# Design review: a nanobody against a putative bacterial monooxygenase

The target, a putative monooxygenase from bacteria: MPLTIIADIRAEAGREDLVHAELAKLVAPTRAEAGCLQYDLHRAHEDGRHFFFYETWEDRDLWQAHMAAPHIASYLAATEGAVASFTVTEMERVA

The starting nanobody, numbered sequentially along its chain: EVQLVESGGGVVQPGGSLRLSCAASGFTDSDGPGYWYRQAAGIERELIAAIASSGGTIYVDSVKGRFTISRDNSENTMYLQMNSLRAEDTGLYYCARWGYSRSGSRIDLEIIWGQGTLVTVSS

Modelled complex:
């Protein structure tokens, strides 16, 4: 059963360009991961520090493996102190 | 307060072994992904090993076959067993884990870093 993930990332003030650049680096390696069906980065029109990923994964175990991936680990090191908040909503597609 | 404390670092000869521990306190769960990073002098912190919630492990090429990441969820502790140590393994070793806070269907996540434990490989 596919899993839908909405990841809401907010950069610290003044760090949004760094966060944007580092988030963009995640796209290609994540799309190559086993179980990744969709991984799309968005930036909010009304707040340039506010980013969203719309993600679809084959299952939750594969999404959890993604969280341990080397490119995630690199992102975490590169953005230390630059991310104000990170929120995930797990859901399933119903239509 | 959520906290990670590394221990087990020290001075060891090439070819030797060390076991690092990363003790977690204040976490509401024990099964999220965990990571070990290494920082050598003058170099940015780099991933060396990760363990997924399912228990799957990932290693960078330079430590494959020599290092083993593991965890004991009942003790809320993550480990790095380091064998066949080399001079290039010298550095400050950090652990990291996600802190989780759930409110309904919303999960707030924050990466938590330890303070680091020093490993020196020298003859």
């Amino acid at each position: 059963m596919p899993l839908t993930i909405i990841a809401d990332i907010r950069a610290e003030a003044g760090r949004e360009d760094l966060v944007h650049a580092e988030l963009a680096k995640l796209v290609a390696p994540t799309r190559a991961e086993a179980g990744c069906l969709q991984y799309d980065l968005h930036r909010a029109h009304e707040d340039g520090r506010h980013f969203f990923f719309y993600e679809t994964w084959e299952d939750r175990d594969l999404w959890q493996a993604h969280m341990a991936a080397p490119h995630i680990a690199s992102y975490l090191a590169a953005t230390e102190g630059a991310v104000a908040s990170f929120t995930v909503t797990e859901m399933e597609r119903v239509a | 307060e959520v906290q990670l404390v590394e221990s087990g670092g020290g001075v060891v000869q090439p070819g030797g072994s060390l076991r690092l521990s990363c003790a977690a306190s204040g976490f509401t769960d024990s099964d999220g992904p965990g990571y070990w990073y290494r920082q050598a002098a003058g170099i940015e912190r780099e991933l060396i090993a990760a363990i997924a919630s399912s228990g799957g492990t990932i290693y960078v090429d330079s430590v494959k076959g020599r290092f083993t990441i593991s965890r004991d969820n009942s003790e809320n502790t993550m480990y790095l067993q380091m064998n066949s140590l080399r001079a290039e393994d010298t550095g400050l070793y950090y652990c990291a884990r996600w802190g989780y806070s759930r409110s309904g269907s919303r999960i707030d996540l924050e990466i938590i870093w330890g303070q680091g434990t020093l490993v020196t490989v020298s003859s």

The structures and binding effects described here may be plausible, but all were computed and none was measured.

## CDR2 and CDR3 along the target's helices and strand

Round 1 combined S53→N in CDR2 with R106→L in CDR3, and predicted affinity was lower. S53 had rested against target Q64 and R106 against target T87. N53 only grazed Q64, L106 only brushed target V88 and T89, and binder D108 lost its hydrogen bond to T87. Either mutation could have been responsible. The starting design remained the template.

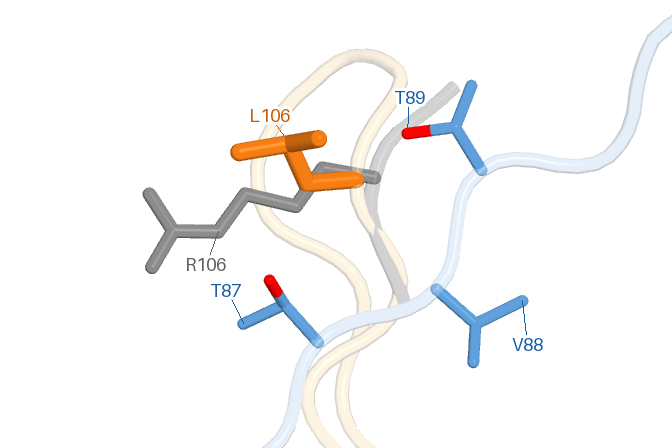
R106→L beside target T87, V88 and T89, with the old side chain in gray, the new one in orange and target residues in blue. Dashes in these pictures mark polar contacts in a single prediction; only those that persist from model to model count as bonds in the text.

In round 2, I58→L in CDR2 and I111→L in CDR3 were predicted to impair binding severely. Both leucines kept the old contacts, 58 with target P70 and 111 with target L76. However, framework W113 came away from target L76, A77 and E80, suggesting that moving a side-chain branch can disturb nearby packing even when hydrophobicity is preserved.

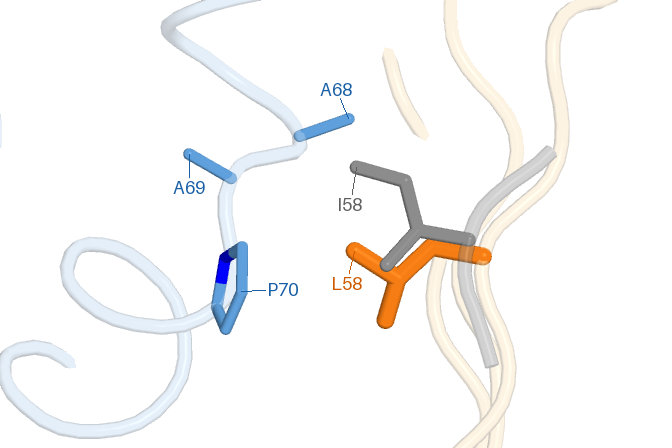
I58→L beside target A68, A69 and P70.

Round 3 paired I51→L in CDR2 with I107→D in CDR3, which lowered predicted affinity. Position 51 lost only a faint contact with target A68. D107 kept the backbone hydrogen bond to target V88, but placed a carboxylate near target E90, where isoleucine had packed. Repulsion between the two acids was a plausible cause, though it was not isolated.

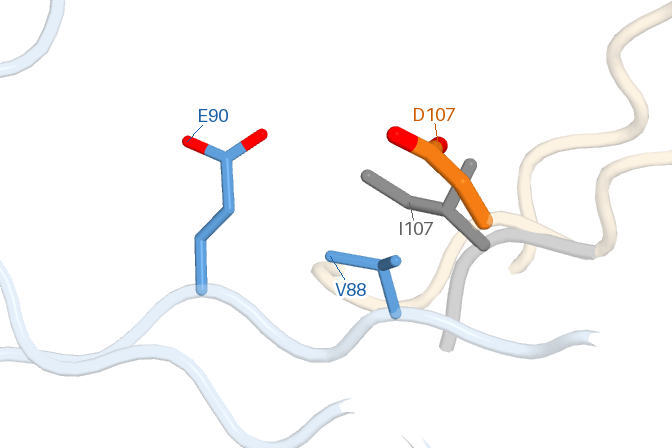
I107→D with target V88 and E90.

R106→Q, alone in round 4, left predicted affinity about the same, and the template was retained. Glutamine lay against target T87 as arginine had, so this contact seemed not to need a positive charge.

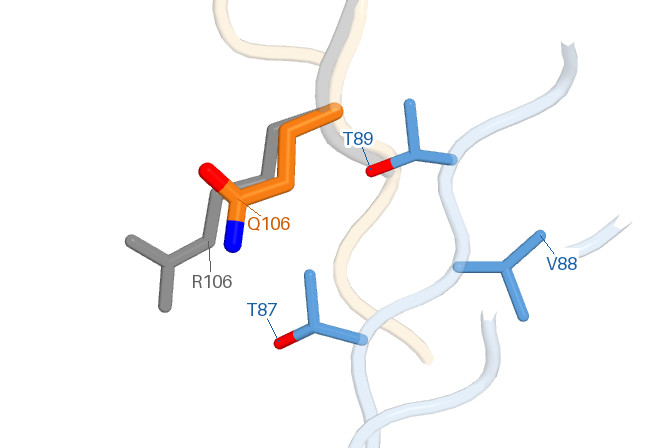
R106→Q next to target T87, V88 and T89.

## The helical face around target M67 and L76

Round 5 introduced S105→L and I111→W in CDR3, and predicted affinity was much lower. S105 had skimmed target V88, T89 and E90, whereas leucine skimmed only T89. W111 still met target L76, although its large ring may have fitted poorly there. Elsewhere, binder D31 gained a salt bridge to target R60, and binder S53 traded packing for a hydrogen bond with target Q64. These polar gains did not compensate.

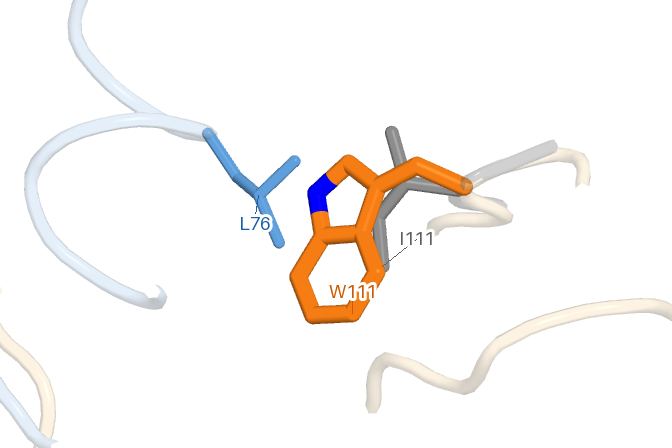
I111→W beside target L76.

For round 6, Y35→I in CDR1 accompanied I107→H, and the pair was predicted to impair binding greatly. Y35 had hydrogen-bonded to the backbone of target M67 and packed against A73 and L76. Isoleucine, shorter and without a hydroxyl, met target A68 instead. H107 lost the backbone bond to target V88 and the contact with E90. The nanobody shifted, also breaking the framework's hydrogen bond from Y37 to target A73 and its salt bridge from R45 to target E80.

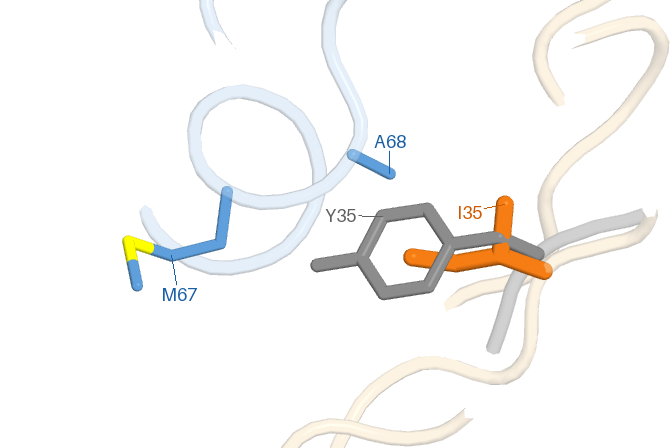
Y35→I near target M67 and A68, with the old binder laid onto the new pose.

Y35→T and I51→Y followed in round 7, with far lower predicted affinity. The nanobody could not be placed reliably on the target, so there were no new contacts to interpret. Threonine was probably too short to reproduce tyrosine's bond to target M67, but the added bulk at 51, formerly just touching target A68, may also have mattered.

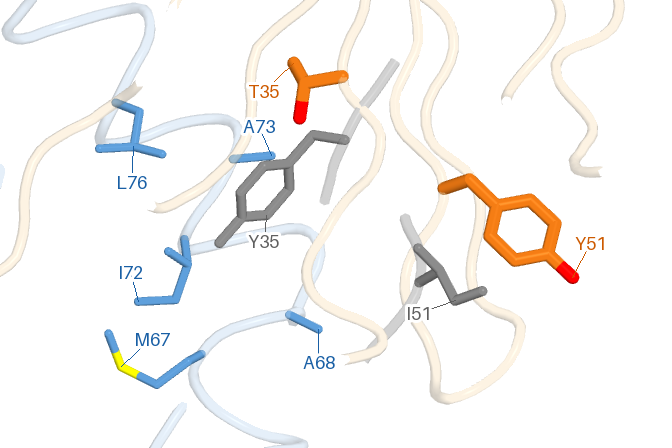
Y35→T and I51→Y with target M67, A68, I72, A73 and L76.

Round 8 made two CDR3 mutations, S101→P and I111→L, and predicted affinity fell sharply. Position 101 had no persistent target contact before or after. The binder settled differently, with both 111 and Y35 losing their packing on target L76, although binder W98 gained a hydrogen bond to the backbone of target M67. Proline may have constrained the loop, but all three rounds that replaced I111 fared badly, casting suspicion on that change too.

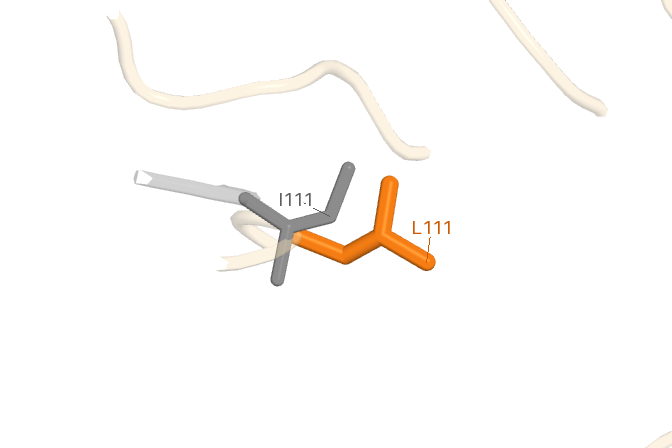
I111→L, with the old binder laid onto the new pose and no target residue near enough to draw.

In round 9, the single CDR3 mutation W98→F was predicted to improve binding. Phenylalanine touched the same target residues as tryptophan: M67, L76 and F86. The contacts therefore did not explain the gain, though a smaller, wholly nonpolar ring may have suited this hydrophobic patch better. The F98 design became the template.

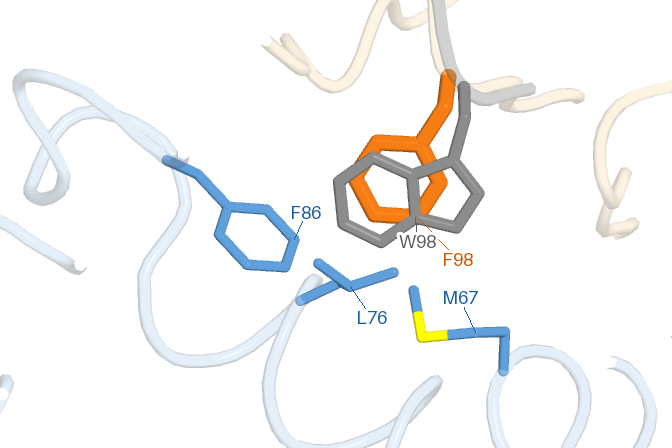
W98→F among target M67, L76 and F86.

## CDR2 near target Q64 and CDR3 along the strand

Round 10 changed adjacent CDR2 residues, S53→I and S54→Y, and predicted affinity was lower than the new template's. I53 stayed against target Q64. Where S54 had only grazed target D61 and Q64, tyrosine packed against both and hydrogen-bonded to D61, while binder I107 gained packing on target E90. The added contacts did not account for the loss; bulk in this loop may have carried a cost.

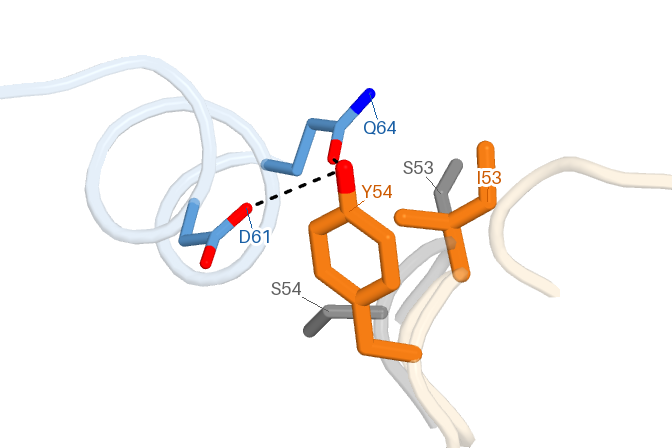
S54→Y and S53→I beside target D61 and Q64.

With S54→G and the CDR3 mutation L109→M in round 11, predicted affinity was higher. G54 kept a faint contact with target Q64 but none with D61. M109 preserved leucine's backbone hydrogen bond to target F86 and its packing against F86 and V88. Flexible methionine may have fitted the strand more closely, or glycine may have eased the CDR2 turn. Their effects were not separated, and both entered the template.

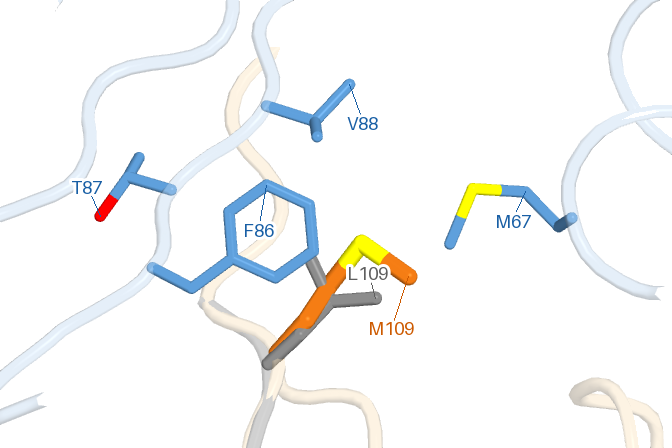
L109→M with target M67, F86, T87 and V88.

Round 12 tested S53→L alone, which was predicted to impair binding. Leucine lay against target Q64 just as serine had. Together with asparagine and isoleucine in earlier paired rounds, this suggested that position 53 favored a small side chain beside the polar glutamine.

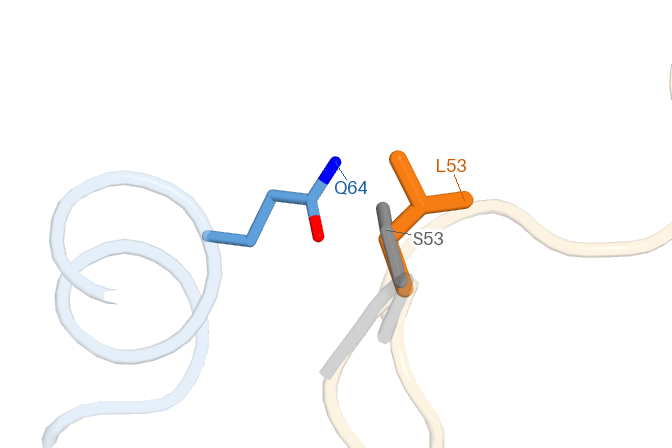
S53→L next to target Q64.

G54→H and R106→G, in round 13, made little difference to predicted affinity and were not adopted. Histidine replaced a faint contact with target Q64 by packing against target D61. G106 gave up arginine's packing on target T87 and merely skimmed T87 to T89. That packing appeared dispensable, unless the two mutations offset each other.

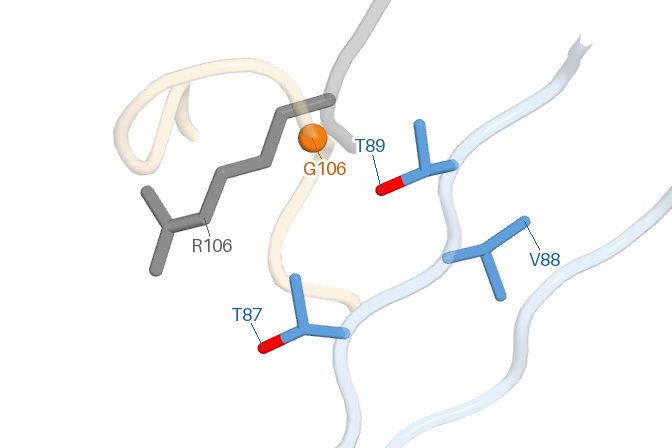
R106→G beside target T87, V88 and T89.

Round 14 joined the reversion G54→S to I107→W, and predicted affinity dropped. Serine, like glycine, only brushed target Q64, and W107 retained the backbone bond to target V88. With contacts essentially unchanged, the cost could have come from losing glycine's freedom or from accommodating a large ring beside the strand.

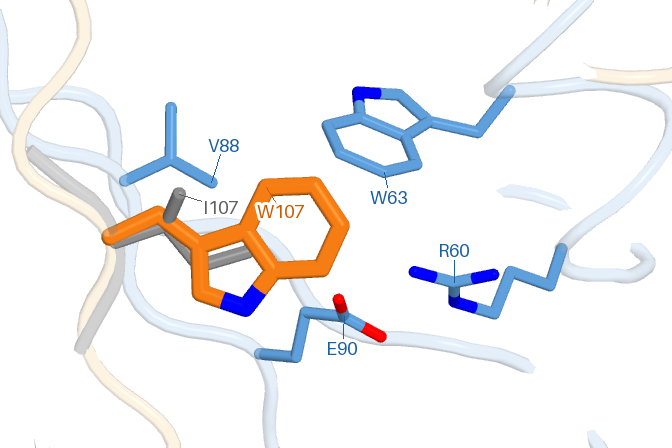
I107→W with target R60, W63, V88 and E90.

The two reversions of round 15, F98→W and M109→L, were predicted to impair binding. Position 98 still met target M67, L76 and F86, and 109 kept its backbone bond and packing along target F86 and V88. Binder R102 also came close to the similarly charged target R60. The outcome agreed with round 9's preference for F98, but did not establish a separate benefit from M109.

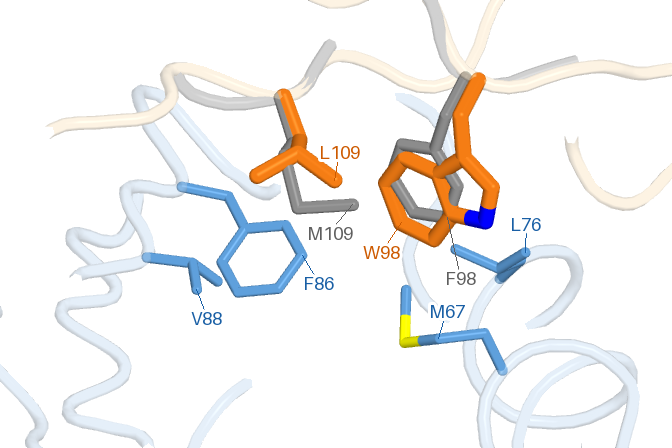
F98→W and M109→L among target M67, L76, F86 and V88.

## The rim of the interface in CDR1 and CDR3

Round 16 brought G32→S in CDR1 and Y100→E in CDR3, which raised predicted affinity. Neither position made lasting contact with the target before or after, and the only new interaction was the seemingly unfavorable approach of binder R102 to target R60. The contacts left the gain unexplained, although an effect on loop shape was possible. Both mutations joined the template.

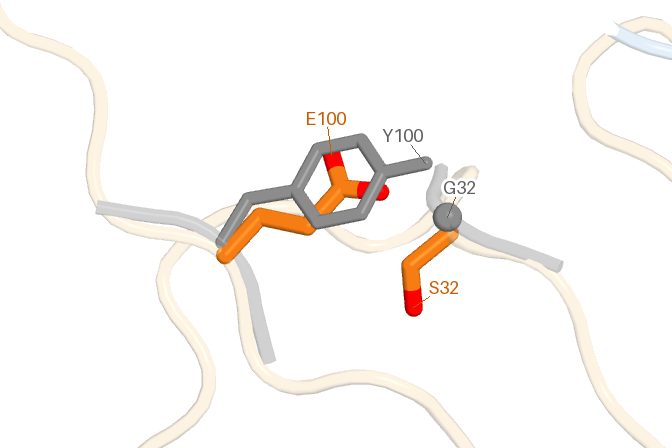
G32→S and Y100→E, with no target residue near enough to draw.

In round 17, S105→Q with R106→L gave lower predicted affinity, and the template stood. S105 had by now formed a backbone hydrogen bond with target E90, which gave way to faint contacts with glutamine. L106 lost the packing on target T87, and binder D108 touched T87 without hydrogen-bonding to it. That bond had also disappeared with L106 in round 1, but not with Q106 or G106, so leucine may have disturbed the loop's fit along the strand.

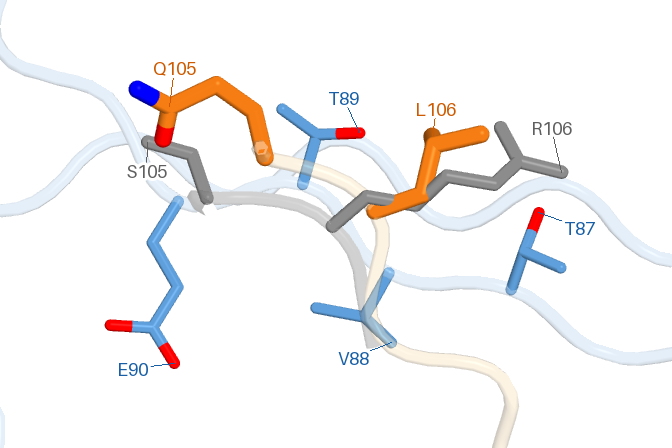
S105→Q and R106→L along target T87, V88, T89 and E90.

## The whole interface

The best design was the template from round 16, carrying G32→S, S54→G, W98→F, Y100→E and L109→M. Its predicted affinity was far higher than the starting nanobody's, and its interface was modelled with confidence.

Its sequence: EVQLVESGGGVVQPGGSLRLSCAASGFTDSDSPGYWYRQAAGIERELIAAIASGGGTIYVDSVKGRFTISRDNSENTMYLQMNSLRAEDTGLYYCARFGESRSGSRIDMEIIWGQGTLVTVSS

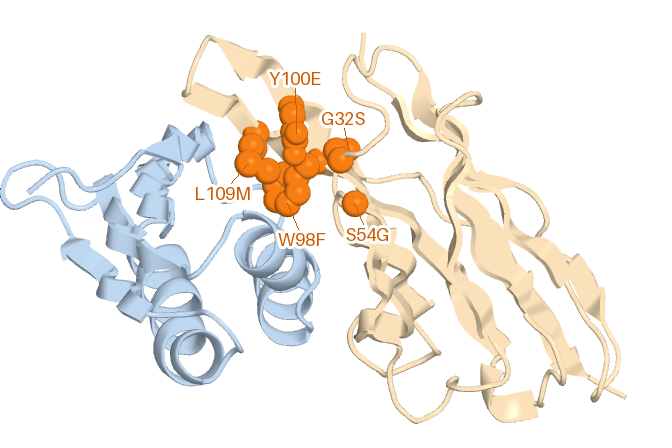
The final complex, with the target in pale blue, the binder in pale orange and side chains that differ from the start as orange spheres.

On the target's helical face, the predictions favored aromatic and hydrophobic packing supported by polar anchors. Binder Y35 and Y37 hydrogen-bonded to the backbones of target M67 and A73, and binder R45 paired with target E80. Binder L47 and I58 covered target P70, while I111 and W113 covered target L76. Phenylalanine at 98, against target M67, L76 and F86, was the only gain traced to a single mutation.

Along the strand, they favored backbone pairing of binder S105, I107 and M109 with target E90, V88 and F86, together with a hydrophobic side chain at 109 and the bond from binder D108 to target T87. Position 106 tolerated glutamine, and position 53 did best as serine. G54 with M109, and S32 with E100, were supported only as pairs.

The predictions argued against enlarging binder S53. On evidence from paired mutations, they also disfavored shortening Y35, replacing I111, putting leucine at 106, and placing an acid or a ring at 107.